Researcher: The target is a possible transcriptional regulatory protein from Mycobacteriales.

Target sequence: MALLLREAIGDTLRSARSGQGKTLREVSDSARVSLGYLSEVERGRKEASSELLAAICGALDVPLSQVLSEVSERLARREAPVAASEAALASTAGSLSGIDVATKVVIPQVRAMAAA

Starting binder: PPYYPYNPNYLYRPDENGDYIYEYDPRTGRYERMYFDIGPDGDDISEDDREDLLEILELKSEEELRRFLRRVRRLYQ

In silico complex, binder last:
């Protein structure tokens, strides 16, 4: 079950706000966005621009980089991690030349072999 | 039935495709549309939608929210 980026961002922001015990109104006032806009962002209905995302993170007093790291973790948990991880690990770990792909094989992937 | 809360910054307008709440934005002088997936009976509201509706509409409980939604939907039928 894939998670859209705007959903992961919204989930992360809502978790951060809720973890601080702050209301939508408190954070929206501090970030200078409307209460409805913040609600739409947190529910994954709107994508915040980089500027608005930074303003919301500032209102939460958390670094944007920390939010993006948590977004990445949420996305990773919802991507097909077992199938993708097993395929990636099997390709890389099981192939004696798989390390070349990481460095820069220009791929003759003619496709007999594991490709990147 | 009890009186529903009134807040001039918010308008509720149900339509055939869903439920919209309009929020007044004083910076633009316009109402901006929000969408909530409430379902036909108001029983299928996600936790996040419910929590936000309660704060936005200044309602005290899920039961008050359901009564509000049913009443407003009847008026706009």
């Amino acid at each position: 079950m894939a998670l859209l980026l705007r959903e992961a961002i919204g989930d992360t922001l809502r978790s951060a706000r809720s973890g601080q015990g702050k209301t939508l109104r408190e954070v929206s006032d501090s970030a200078r966005v409307s209460l409805g806009y913040l609600s739409e962002v947190e529910r994954g209905r709107k994508e915040a621009s980089s500027e608005l995302l930074a303003a919301i993170c500032g209102a939460l007093d958390v670094p944007l980089s920390q939010v993006l790291s948590e977004v990445s973790e949420r996305l990773a948990r919802r991507e097909a991690p077992v199938a993708a991880s097993e395929a990636a690990l099997a390709s890389t770990a099981g192939s004696l030349s798989g390390i070349d792909v990481a460095t820069k094989v220009v791929i003759p992937q003619v496709r007999a072999m594991a490709a990147a | 039935p009890p009186y529903y809360p009134y807040n001039p910054n918010y308008l509720y307008r149900p339509d055939e495709n869903g439920d919209y709440i309009y929020e007044y934005d004083p910076r633009t002088g316009r109402y901006e549309r929000m969408y909530f997936d409430i379902g036909p009976d108001g029983d299928d509201i996600s936790e996040d939608d419910r929590e936000d509706l309660l704060e936005i509409l200044e309602l005290k409980s899920e039961e008050e929210l359901r009564r509000f939604l049913r009443r407003v939907r009847r008026l706009y039928q």

Modeller: Every structure and outcome here is a computed prediction, with no laboratory measurement behind it.

Researcher: How does the favourability of binding respond to phenylalanine in place of the binder's Glu32, with asparagine in place of Asp48?

Modeller: It is predicted to rise, and this variant becomes the working design. Glu32, on a strand, has no steady contact, whereas Phe32 lies against the target's Gly36, Tyr37, Glu40 and Lys46. On the binder's first helix, Asn48 still touches target Arg14, giving up a salt bridge but removing a negative charge near target Asp11. Either change could account for the gain.

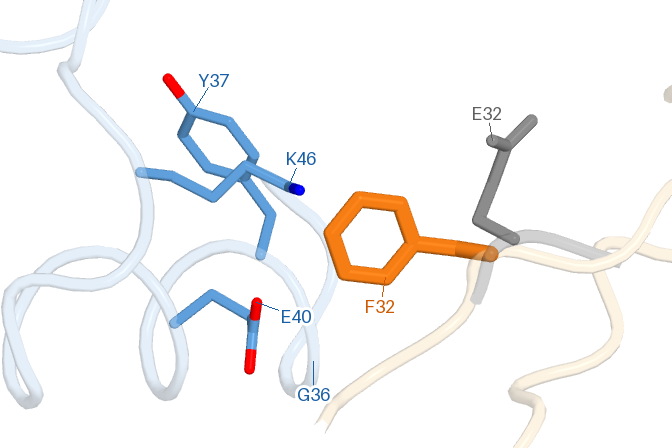
Phenylalanine in place of Glu32 beside target Gly36, Tyr37, Glu40 and Lys46, with the old side chain gray, the new orange and the target blue. Throughout, dashed lines are the polar contacts of just the one model drawn; some don't hold up in repeat predictions, and the text doesn't count them.

Researcher: Is glutamate in place of Asn48, with aspartate in place of Glu51, beneficial, detrimental or neutral?

Modeller: Detrimental, in the prediction. Glu48 forms a salt bridge with target Arg14 but brings negative charge back near target Asp11. The shorter Asp51 loses the bridge that Glu51 makes to the same arginine. Both may contribute.

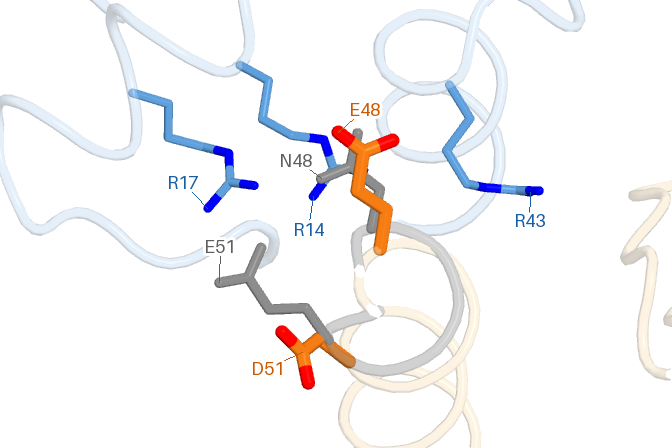
Glutamate in place of Asn48 and aspartate in place of Glu51, with target Arg14, Arg17 and Arg43.

Researcher: Does binding get worse or better with glutamate in place of Pro8?

Modeller: Better, the prediction says, so Glu8 joins the working design. Neither residue at this loop position steadily touches the target, and binder Glu23 loses a hydrogen bond to the backbone of target Leu35. The contacts don't explain the gain.

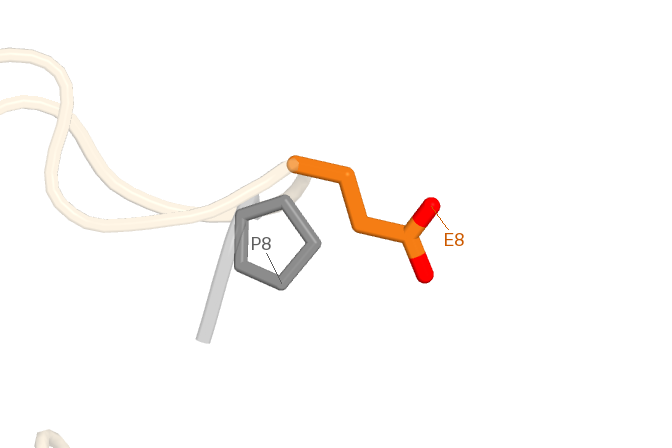
Glutamate in place of Pro8, with no target residue near enough to draw.

Researcher: What does valine in place of Ile56 do?

Modeller: It impairs predicted binding. Ile56 rests against target Leu35 from the binder's helix, while valine, one carbon smaller, hardly reaches it. The likely cost is lost hydrophobic contact.

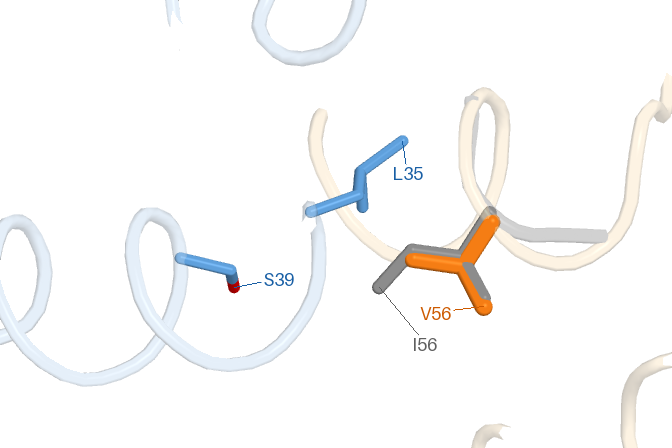
Valine in place of Ile56, with target Leu35 and Ser39.

Researcher: What's the verdict on glutamate in place of Asn48 alone?

Modeller: Unfavourable, with weaker predicted binding. Asn48 simply touches target Arg14. Glu48 adds a salt bridge to it and contact with target Arg43, but sits near target Asp11. Repulsion between the two acids may outweigh those additions.

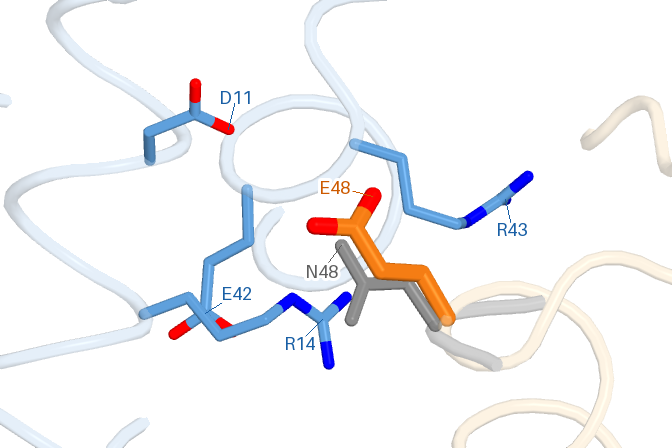
Glutamate in place of Asn48, with target Asp11, Arg14, Glu42 and Arg43.

Researcher: With tyrosine in place of Glu23, would the variant bind less well than the working design, or better?

Modeller: Far less well, as modelled. From its strand, Glu23 hydrogen-bonds to target Ser34 and the backbone of target Gly36. Tyrosine keeps no steady contact, probably because its bulky ring cannot stand in for a carboxylate. The binder shifts, and a new salt bridge from its Arg27 to target Asp29 doesn't compensate.

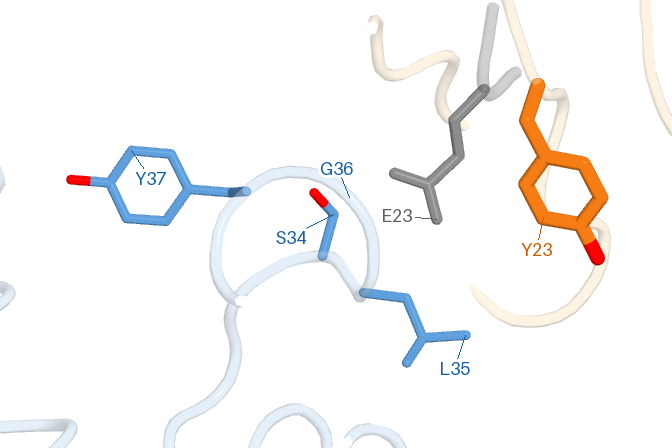
Tyrosine in place of Glu23, with target Ser34, Leu35, Gly36 and Tyr37.

Researcher: How does phenylalanine in place of Met34 affect the favourability of binding?

Modeller: It falls sharply in the prediction. Both residues lie against the target's Gly36 and Glu40, but neighbours on the binder's strand suffer: Phe32 loses contact with target Glu40, and Tyr35 loses a backbone hydrogen bond to target Arg45. A rigid ring may fit less easily than flexible methionine.

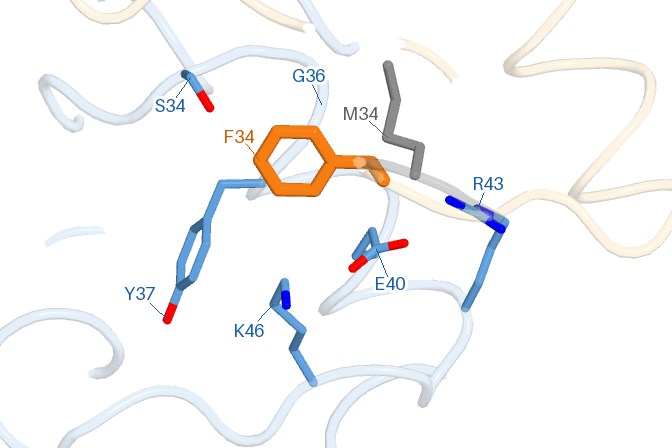
Phenylalanine in place of Met34, with target residues including Gly36, Tyr37 and Glu40.

Researcher: Which label fits tyrosine in place of Glu23 combined with tryptophan in place of Glu55?

Modeller: Strongly detrimental to predicted binding. In the working design, Glu55 touches the target's Thr23 and Leu24 and hydrogen-bonds to the backbone of its Leu24 and Arg25. This variant removes that carboxylate along with Glu23's. The binder cannot be placed reliably, so its new contacts are unknown.

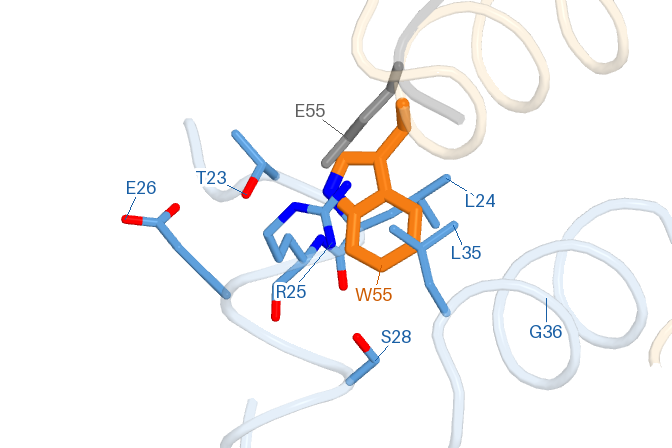
Tryptophan in place of Glu55, with the variant laid onto the earlier design's pose near target Thr23, Leu24 and Arg25.

Researcher: Is binding better or worse with tryptophan in place of Asp52 and serine in place of Ile56?

Modeller: It is expected to be much worse. Asp52 forms salt bridges with the target's Arg14 and Arg43 and a hydrogen bond with its Ser39, while Ile56 covers its Leu35. Replacing both plausibly unseats the helix, but the variant's placement is too uncertain to describe.

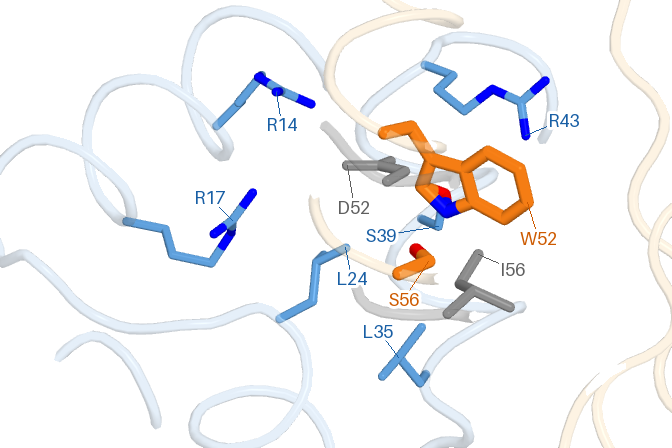
Tryptophan in place of Asp52 and serine in place of Ile56, with target residues including Arg14, Leu35, Ser39 and Arg43.

Researcher: Explain what histidine in place of Met34 does.

Modeller: It greatly impairs modelled binding. Histidine keeps methionine's partners, adds contact with target Tyr37 and hydrogen-bonds to target Glu40. However, the binder moves, and its Phe32 comes away from the target's Gly36, Tyr37 and Glu40. Again, a ring here seems to disturb its neighbours.

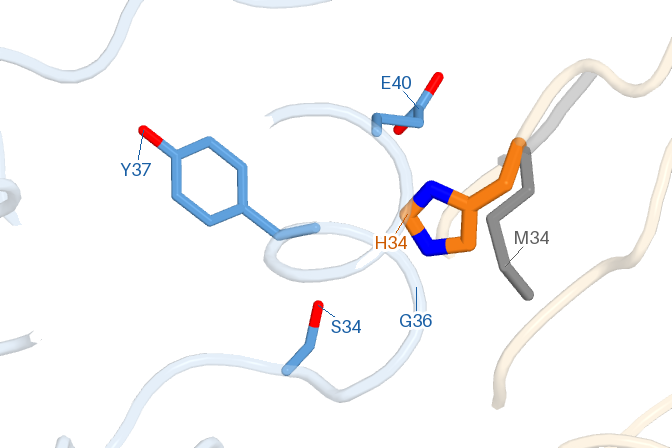
Histidine in place of Met34, with the old binder laid onto the new pose beside target Ser34, Gly36, Tyr37 and Glu40.

Researcher: And the verdict on phenylalanine in place of Tyr35?

Modeller: Unfavourable: computed binding weakens. Both residues touch target Arg45 and make backbone hydrogen bonds to the target's Glu40, Arg43 and Arg45. Only the hydroxyl is gone, and the contacts don't show why that matters.

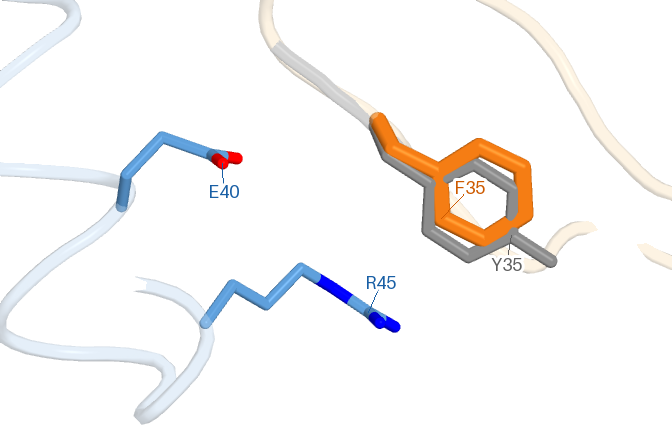
Phenylalanine in place of Tyr35, with target Glu40 and Arg45.

Researcher: How well would a variant with valine in place of Asp19 bind, compared with the working design?

Modeller: Far better, by prediction, and Val19 is carried forward. This strand position has no steady target contact with either residue. Valine generally suits strands better than aspartate, so it may support the binder's fold, but that is an inference.

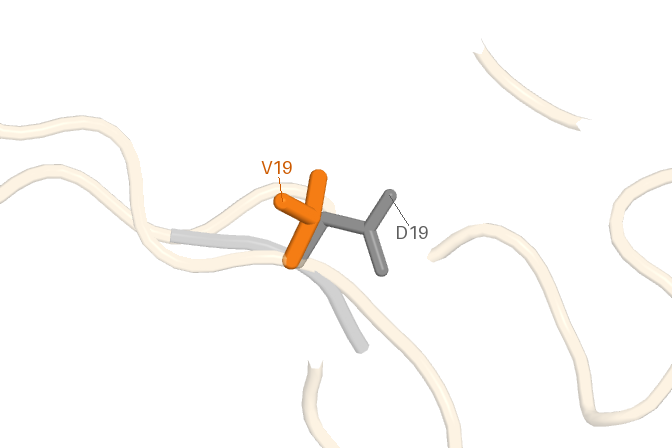
Valine in place of Asp19, with no target residue close enough to show.

Researcher: How is the favourability of binding affected by asparagine in place of Met34 plus leucine in place of Ile56?

Modeller: It is predicted to drop steeply. Asn34 still touches the target's Gly36 and Glu40 and gains a hydrogen bond to its Arg43, while Leu56 keeps contact with its Leu35. Nothing there explains the drop, and neither change can be singled out.

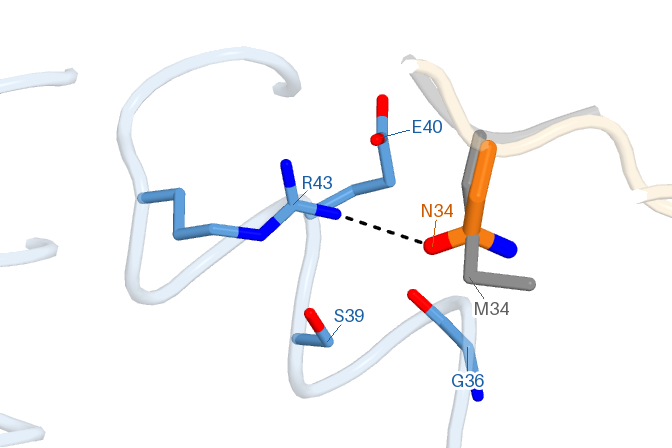
Asparagine in place of Met34, with target Gly36, Ser39, Glu40 and Arg43.

Researcher: How would you label leucine in place of Asp52?

Modeller: Highly detrimental, as computed. Leucine rests against the target's Leu24 and Arg43 but cannot make aspartate's salt bridges or its hydrogen bond to target Ser39. Binder Tyr35 also loses its backbone bond to target Glu40. This site between arginines appears to need an acid.

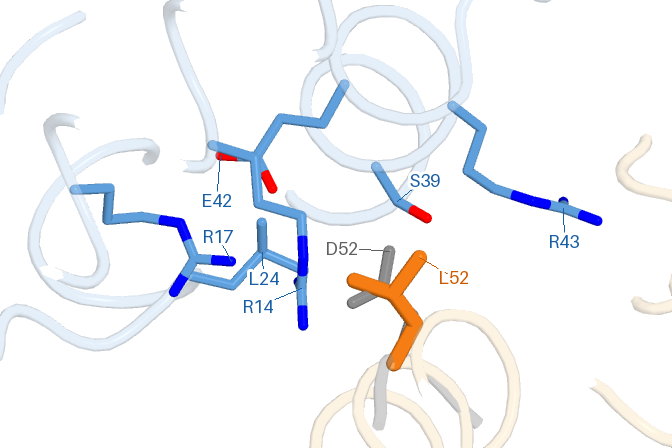
Leucine in place of Asp52, with target residues including Arg14, Leu24, Ser39 and Arg43.

Researcher: Does binding get worse or better with glutamate in place of Phe32 and proline in place of Arg33?

Modeller: Most likely neither, according to the prediction, so the working design stands. Glu32 gives up the ring's contacts, while Pro33, like Arg33, only grazes the target's Glu40 and Lys46. Either the ring matters less than its contacts suggest, or proline offsets its loss.

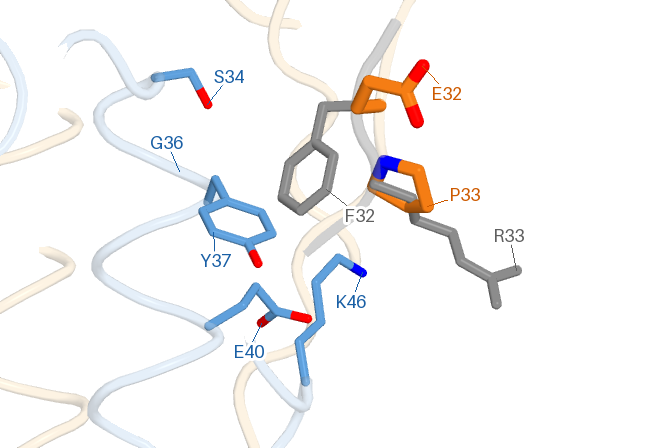
Glutamate in place of Phe32 and proline in place of Arg33, with target residues including Tyr37, Glu40 and Lys46.

Researcher: What does arginine in place of Tyr35 do to binding?

Modeller: It leaves predicted binding about the same, and Tyr35 stays. The backbone hydrogen bonds and the contact with target Arg45 persist. Since arginine is tolerated and phenylalanine fares worse, a polar tip may be useful here.

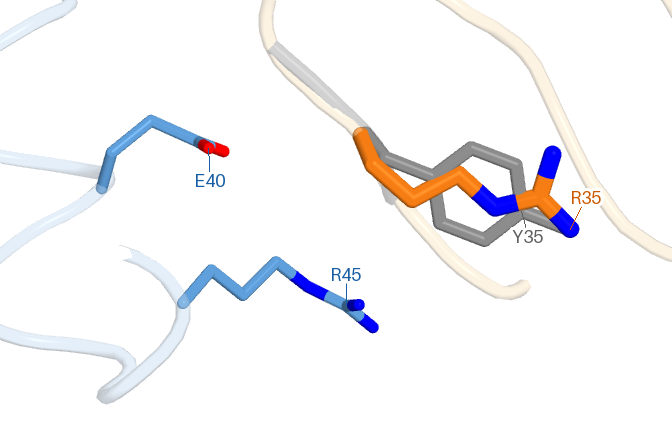
Arginine in place of Tyr35, with target Glu40 and Arg45.

Researcher: What's the verdict on tryptophan in place of Glu55 with asparagine in place of Ile56?

Modeller: Very unfavourable, with much weaker binding expected. Trp55 still touches the target's Thr23 and Leu24 but loses glutamate's hydrogen bonds to the target backbone. Asn56 sets a polar amide against the target's hydrophobic Leu35. Either could be costly.

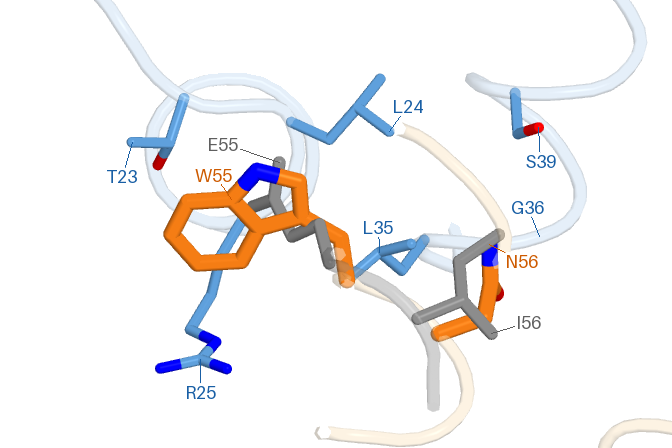
Tryptophan in place of Glu55 and asparagine in place of Ile56, with target residues including Thr23, Leu24, Arg25 and Leu35.

Researcher: Would a variant with aspartate in place of Asn48 bind better or less well than the working design?

Modeller: About as well, in the prediction, so Asn48 remains. Aspartate regains the salt bridge to target Arg14, this time without a close approach to target Asp11. In this background, asparagine has no clear advantage.

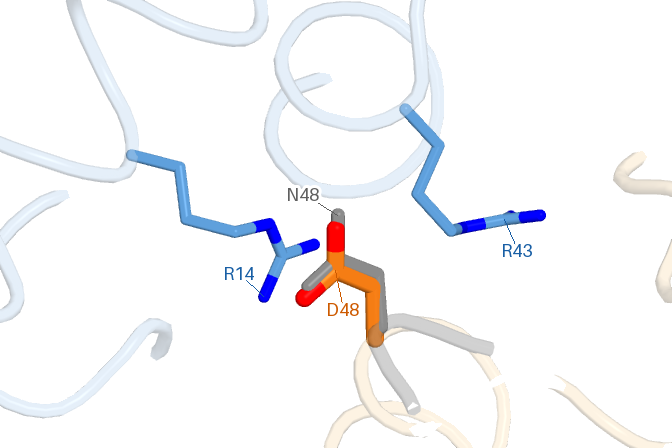
Aspartate in place of Asn48, with target Arg14 and Arg43.

Researcher: What happens to the favourability of binding with glutamate in place of Asp49?

Modeller: It is essentially unaffected, as modelled, and the change isn't kept. Asp49 forms a salt bridge from the helix to target Arg43, which Glu49 only brushes. That bridge seems dispensable, perhaps because binder Asp52 also engages this arginine.

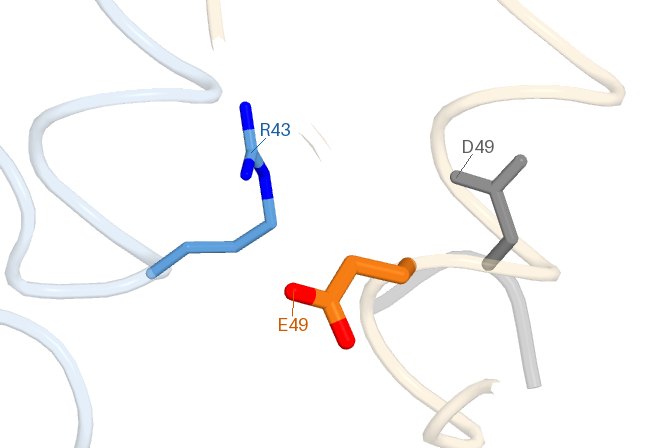
Glutamate in place of Asp49, with target Arg43.

Researcher: Which design comes out best overall?

Modeller: The one carrying Glu8, Val19, Phe32 and Asn48. It is predicted to bind far better than the starting binder, with a confidently modelled interface.

Final sequence: PPYYPYNENYLYRPDENGVYIYEYDPRTGRYFRMYFDIGPDGDDISENDREDLLEILELKSEEELRRFLRRVRRLYQ

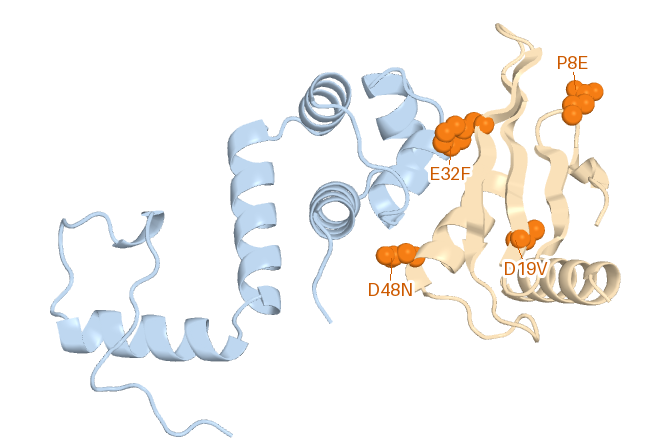
The whole final complex, with the target pale blue, the binder pale orange and the side chains that differ from the start as orange spheres.

Researcher: What does this target want from a binder?

Modeller: The predictions favor well-placed carboxylates: Asp52 between the target's Arg14 and Arg43, and Glu23 by its Ser34 and Gly36. Glu55 at the backbone of target Leu24 and Arg25, and Glu51 at target Arg14, also look useful, though the evidence comes only from paired changes.

They also favor hydrophobic contact, with Ile56 against target Leu35 and flexible Met34 over target Gly36 and Glu40. Phe32 covers the adjoining surface, but its own contribution is unresolved. Binder position 35 bonds through its backbone and accepts tyrosine or arginine, while position 48 takes asparagine or aspartate. Away from the interface, Glu8 and especially Val19 help.

They argue against rings at binder position 34, tyrosine at 23, leucine at 52, valine at 56, phenylalanine at 35, and glutamate at 48, where its charge approaches target Asp11.